Nanobody variants against a Bacteroidota rhodanese domain

The target was a rhodanese domain-containing protein from Bacteroidota.

Target sequence: MKKIFLLLLPYLFCSLGCTAQKAIRMKSVEAQNFIKNNKELVIIDVRTPEEFEEGHLKGAINIDVKKSDFEEQIAKLDTSKTYLVYCRSGRRSAGAVRIMHNKNFKSLYEISDGFMGWANKGLPVEK

Starting nanobody, numbered sequentially along the chain: QVQLQESGGGTVQPGGSLKLSCSAAPESFSKLRTFGWFRQAPGQEREFVAGIIWNANLTYYADSVKGRFTISRDNAMNAVYLQMNSVKAEDTAVYYCAASTGSVFSSKDSRYSYWGQGTQVTVSS

This is the structural model for those sequences.
């Protein structure tokens, strides 16, 4: 019984990926490789404008998840594109990804250690 | 100081087409990452029309113009365009070009730092 249940969990996990999983998570070094290999990727920084202006990932766009119009703004995005979402440490981006998933965004990725992890690794930053 | 200049406004019949241009000096244009088109009809609030973000390969549109209008960028000409097709009477407005040095995804006019003086588009039968 336990062995049969364990075999079904991987199958259910894969089949539930579209409904249960919000985003595929990765850390900063993995995310850098992902960006290099995916030229059509849209990178979303959900931090404040002030944080964004102080430094952000190259090519990122800023949509502050704490603003009351966040859902209105992301509704203007093409839900069929692939998005990589990050914040400072991962907390805000998890909330943003949940909202985007509920709006039928097809392909969501998250930088789990956020801009802190990115900057700590000395990865490229633009202003 | 960044200065934006719109051109291409005029009168067009319903169902027709018109192309607006927004230009800046080369040094200014190269610093601008986000461009937006806004419009304002008499007695109405200014509303977002279309936006484009440099290096993100991203264009976005108000629902009222999606499928009819196309925003584009020409770095060689230091210009951003709004191609207006299948125009309707409701498209009559003063059209403003707006820009920001940041890669800001927003339909809010307060997120844009630089503005042109506007160009009139009139759709009349």

All structures and shifts in binding were computed, not measured.

The first variant made the binder changes A56→S and F105→W. In CDR2, A56 had grazed target G59 and I61. In CDR3, F105 had packed against target I61, I63, Q73, K76 and L77 and shared a backbone hydrogen bond with N62. The prediction was a worse binder. No reliable pose emerged, and tryptophan may have been too large for the site.

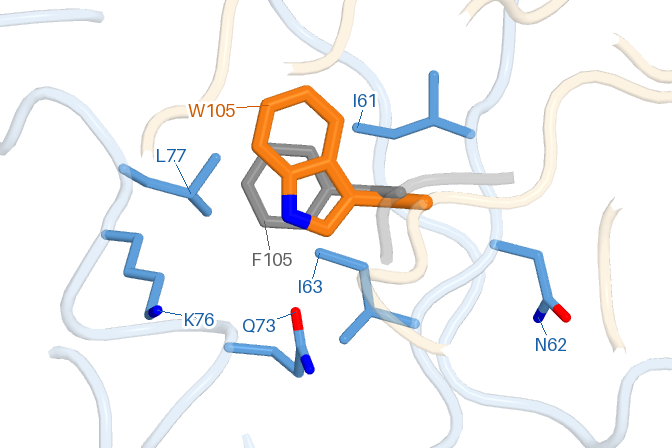
Binder change F105→W, old side chain gray and new orange, with target I61, N62, I63, Q73, K76 and L77 in blue. Dashes in these pictures mark polar contacts in a single prediction; the text counts only contacts that most of the models share.

Next came S106→T and K108→R in CDR3. S106 had brushed target Q73, while K108 had rested on target D69 and formed a salt bridge with E72. The predicted outcome for binding was a decline. The binder could not be placed with confidence, leaving the cost of these conservative changes unexplained.

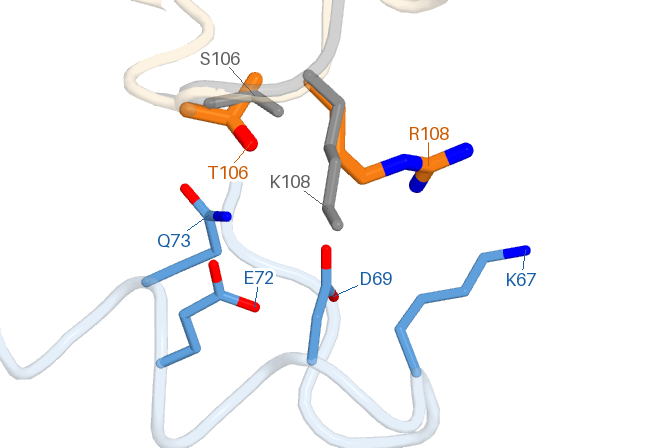
K108→R and S106→T, laid onto the earlier pose, near target D69, E72 and Q73.

I53→F and S103→P altered two residues lying against target I61, with S103 also bonded backbone to backbone with target N62. The computed verdict was impaired binding, and the starting sequence remained the working design. There was no dependable pose. Proline, which lacks an amide hydrogen, may have disrupted the backbone pairing, or phenylalanine may have crowded I61.

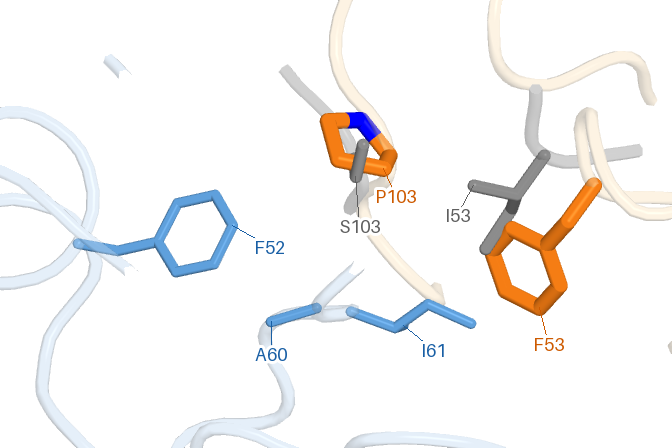
S103→P and I53→F with target F52, A60 and I61.

L58→F was paired with S107→T. L58, in CDR2, had only skimmed target I61, L77 and K81, while S107 had hydrogen-bonded to target Q73 and leaned on K76. Predicted affinity improved greatly, and this became the working design. F58 packed against target V42, I61 and L77, T107 added a hydrogen bond to K76, and binder R111 gained a salt bridge to D69, though binder F105 lost its packing on I61. The ring plausibly covered the hydrophobic patch better, but neither change was tested alone.

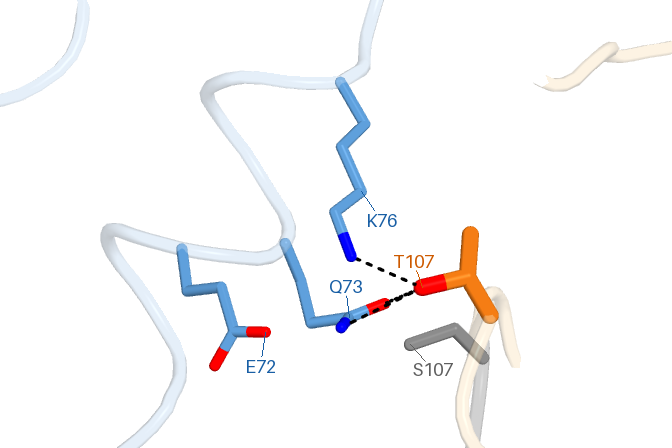
S107→T with target E72, Q73 and K76.

R33→Q and K108→Q followed. R33, in CDR1, had hydrogen-bonded to the backbone of target K127, and K108 had bridged target D69 and E72. The target was predicted to be bound less well than by the working design. Q33 held no steady contact and Q108 made only glancing ones, suggesting a cost from the lost hydrogen bond, the lost charge pairing or both.

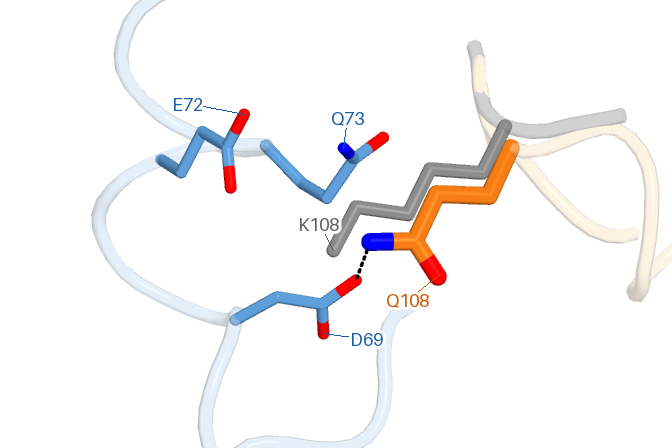
K108→Q with target D69, E72 and Q73.

T107→W and K108→N replaced the threonine bonded to target Q73 and K76 and the lysine paired with target D69 and E72. The modelled grip was about the same, and neither change was kept. The salt bridges and side-chain hydrogen bonds disappeared, but W107 retained the backbone bond to Q73 and lay against K76, while binder A56 settled onto target G59. Packing may have offset the polar losses.

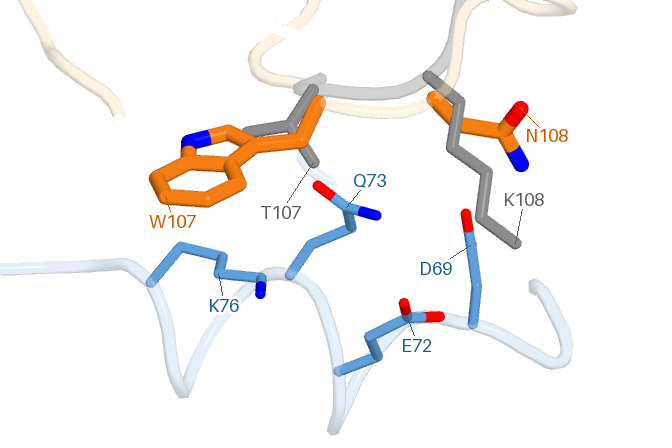
T107→W and K108→N with target D69, E72, Q73 and K76.

F58→M and R111→K exchanged the ring on target V42, I61 and L77 and the CDR3 arginine bridging target D69. This was predicted to be a far worse binder. No trustworthy pose was found. Flexible methionine may have been a poor substitute for a flat ring, though the lysine could have contributed.

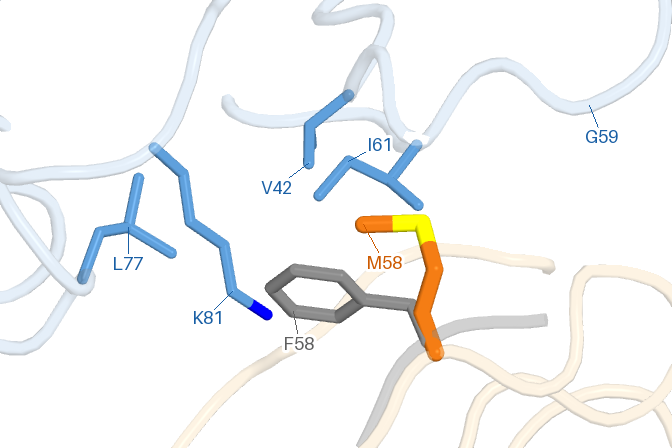
F58→M, laid onto the earlier pose, near target V42, I61 and L77.

Another variant combined F58→Y, on that same hydrophobic patch, with S106→T, where serine had lightly touched target Q73. The computed outcome was improved binding, and both changes were carried forward. Y58 kept the ring's packing, reached target K81, and hydrogen-bonded to Y83 and the D78 backbone, while T106 still only brushed Q73. Binder A56 gained packing on target I61, and binder R111 lost its salt bridge. The new bonds offered one explanation, but threonine might instead have steadied the loop.

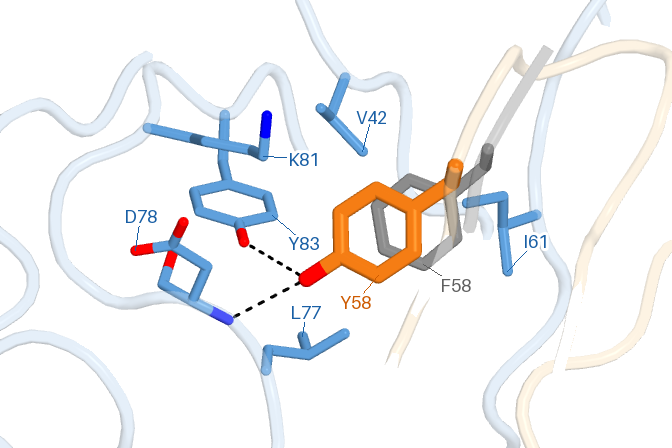
F58→Y with target V42, I61, L77, D78, K81 and Y83.

N55→S was then tried with Y58→F. N55, in CDR2, had grazed target G59 and E126, and Y58 had bonded to target D78 and Y83 beside the hydrophobic patch. The predicted verdict was impairment. S55 remained peripheral, F58 lost both hydrogen bonds and the packing on target K81, and binder A56 no longer packed on target I61. Either change could have been responsible.

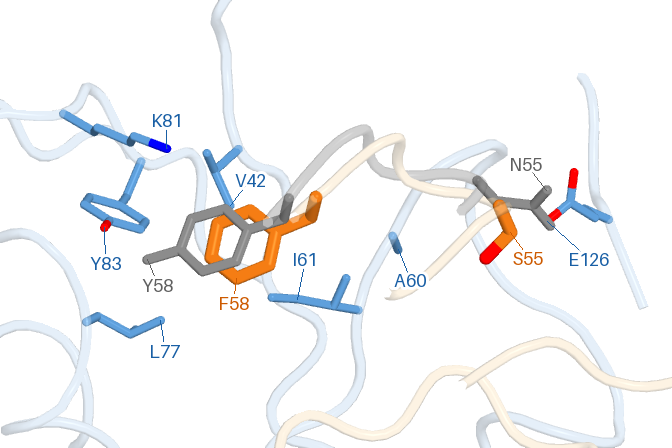
Y58→F and N55→S with target V42, I61, L77, Y83 and E126.

K108→R and R111→Y changed a lysine then bridging only target D69 and an arginine just reaching target P49. Expected affinity rose, making this the working design. R108 formed salt bridges with both D69 and E72, whereas Y111 had no lasting contact. Binder V104 gained packing on target N62, and binder F105 lost it on Q73. Arginine's broad charged group probably suited the paired acids, although it had not helped alongside S106→T in the starting sequence.

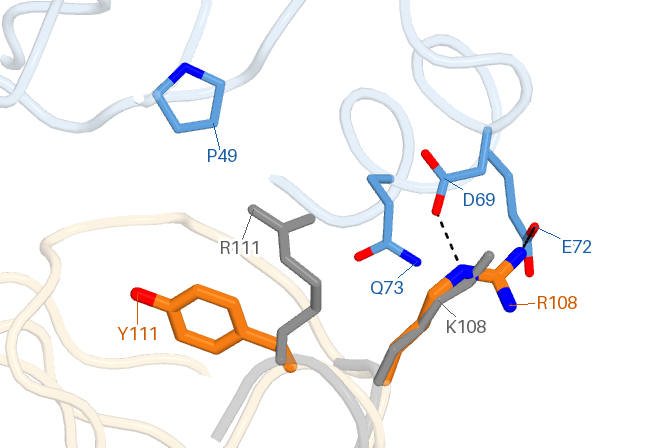
K108→R and R111→Y with target P49, D69, E72 and Q73.

N55→Q and R108→S replaced an asparagine by now hydrogen-bonded to target E126 and the arginine spanning target D69 and E72. The target was expected to be bound far less well. Q55 merely skimmed target H56, G59 and E126, and S108 made no steady contact. Losing polar links in two loops at once likely explained the drop.

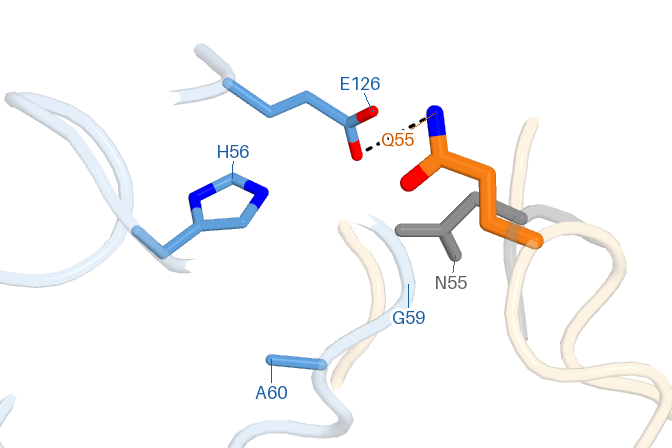
N55→Q with target H56, G59, A60 and E126.

I53→V and R108→N shortened the side chain on target I61 and the one bridging target D69 and E72. The predicted grip weakened. V53 still packed against I61, but N108 made no salt bridge, and binder R33 lost its bond to target K127. The missing charge was a plausible cause, though asparagine here had been tolerated alongside W107.

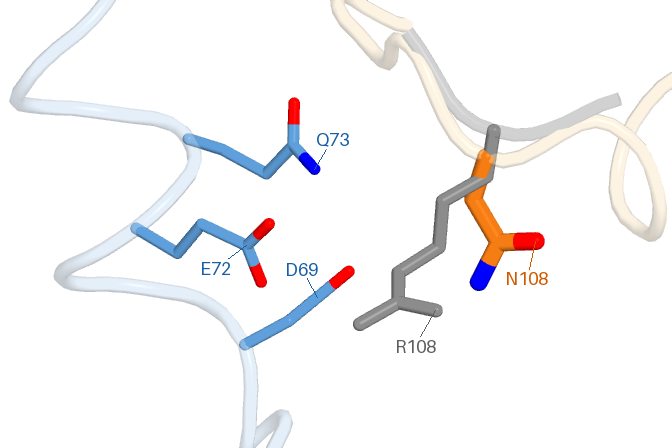
R108→N with target D69, E72 and Q73.

I53→W came with T107→L. I53 had rested on target I61, and T107 had hydrogen-bonded to target Q73 and K76. The prediction was a much poorer binder. Without a reliable pose, crowding by tryptophan and loss of the threonine hydroxyl were only possible reasons.

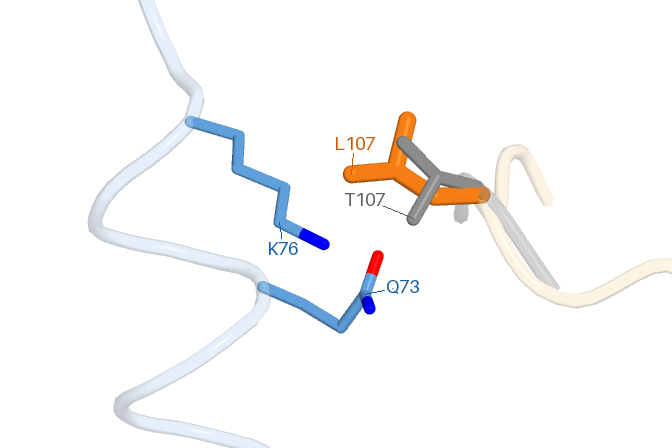
T107→L, laid onto the earlier pose, near target Q73 and K76.

S103→N was also combined with T107→L. S103 had packed against target F52 and paired with the N62 backbone, while T107 had held target Q73 and K76. The modelled outcome for binding was a steep decline. N103 added a bond to the target A60 backbone, but L107 made no hydrogen bonds, and binder V104 lost its packing and F105 its backbone bond with N62. CDR3 seemed to have loosened from the target strand.

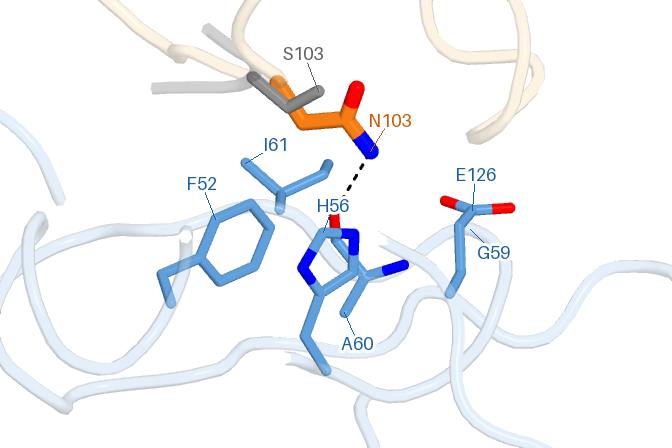
S103→N with target F52, A60 and I61.

Y58→F was made alone, removing the hydroxyl bonded to target D78 and Y83. The computed verdict was improved binding, and the change was kept. F58 still covered target V42, I61 and L77, and binder A56 shifted from target I61 to G59. The contacts did not readily explain the gain, though the hydroxyl's bonds may not have repaid the cost of shedding water. The result hinted that S106→T and N55→S had driven the earlier outcomes of swapping these rings, although the surrounding sequence had differed.

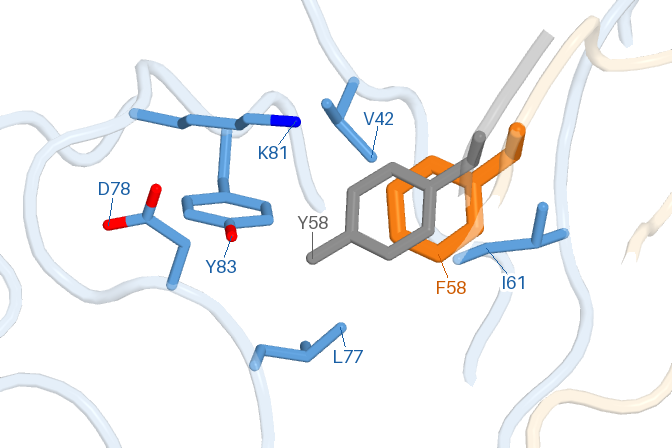
Y58→F with target V42, I61, L77, D78, K81 and Y83.

That variant was the best overall. It carried L58→F, S106→T, S107→T, K108→R and R111→Y, had a confidently modelled interface, and was predicted to bind far better than the start.

Final sequence: QVQLQESGGGTVQPGGSLKLSCSAAPESFSKLRTFGWFRQAPGQEREFVAGIIWNANFTYYADSVKGRFTISRDNAMNAVYLQMNSVKAEDTAVYYCAASTGSVFTTRDSYYSYWGQGTQVTVSS

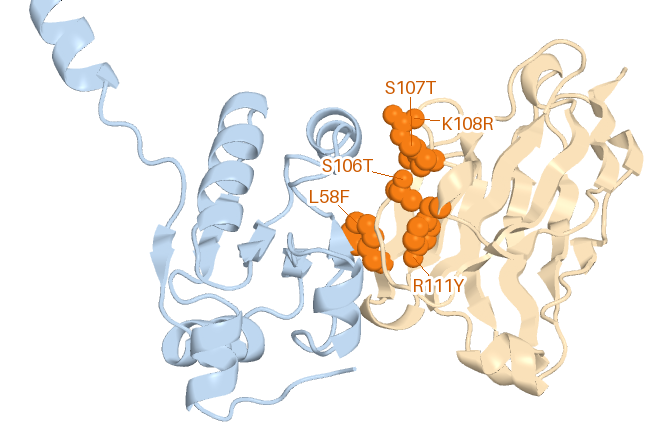
The final complex, target pale blue and binder pale orange, with side chains that differ from the start as orange spheres.

Overall, the predictions favored an aromatic ring at binder position 58, preferably phenylalanine in the final setting, over target V42, I61 and L77. They favored binder S103 and F105 pairing with the target N62 backbone, with the F105 ring against I63, K76 and L77. Threonine at 107 suited hydrogen bonding to target Q73 and K76, and arginine at 108 suited the acidic D69 and E72. Binder R33, I53 and N55 were best left alone. The changes to avoid, all inferred from paired changes, were extra bulk at 53 or 105, proline or asparagine at 103, methionine at 58, leucine at 107 and, in most settings, loss of the positive charge at 108.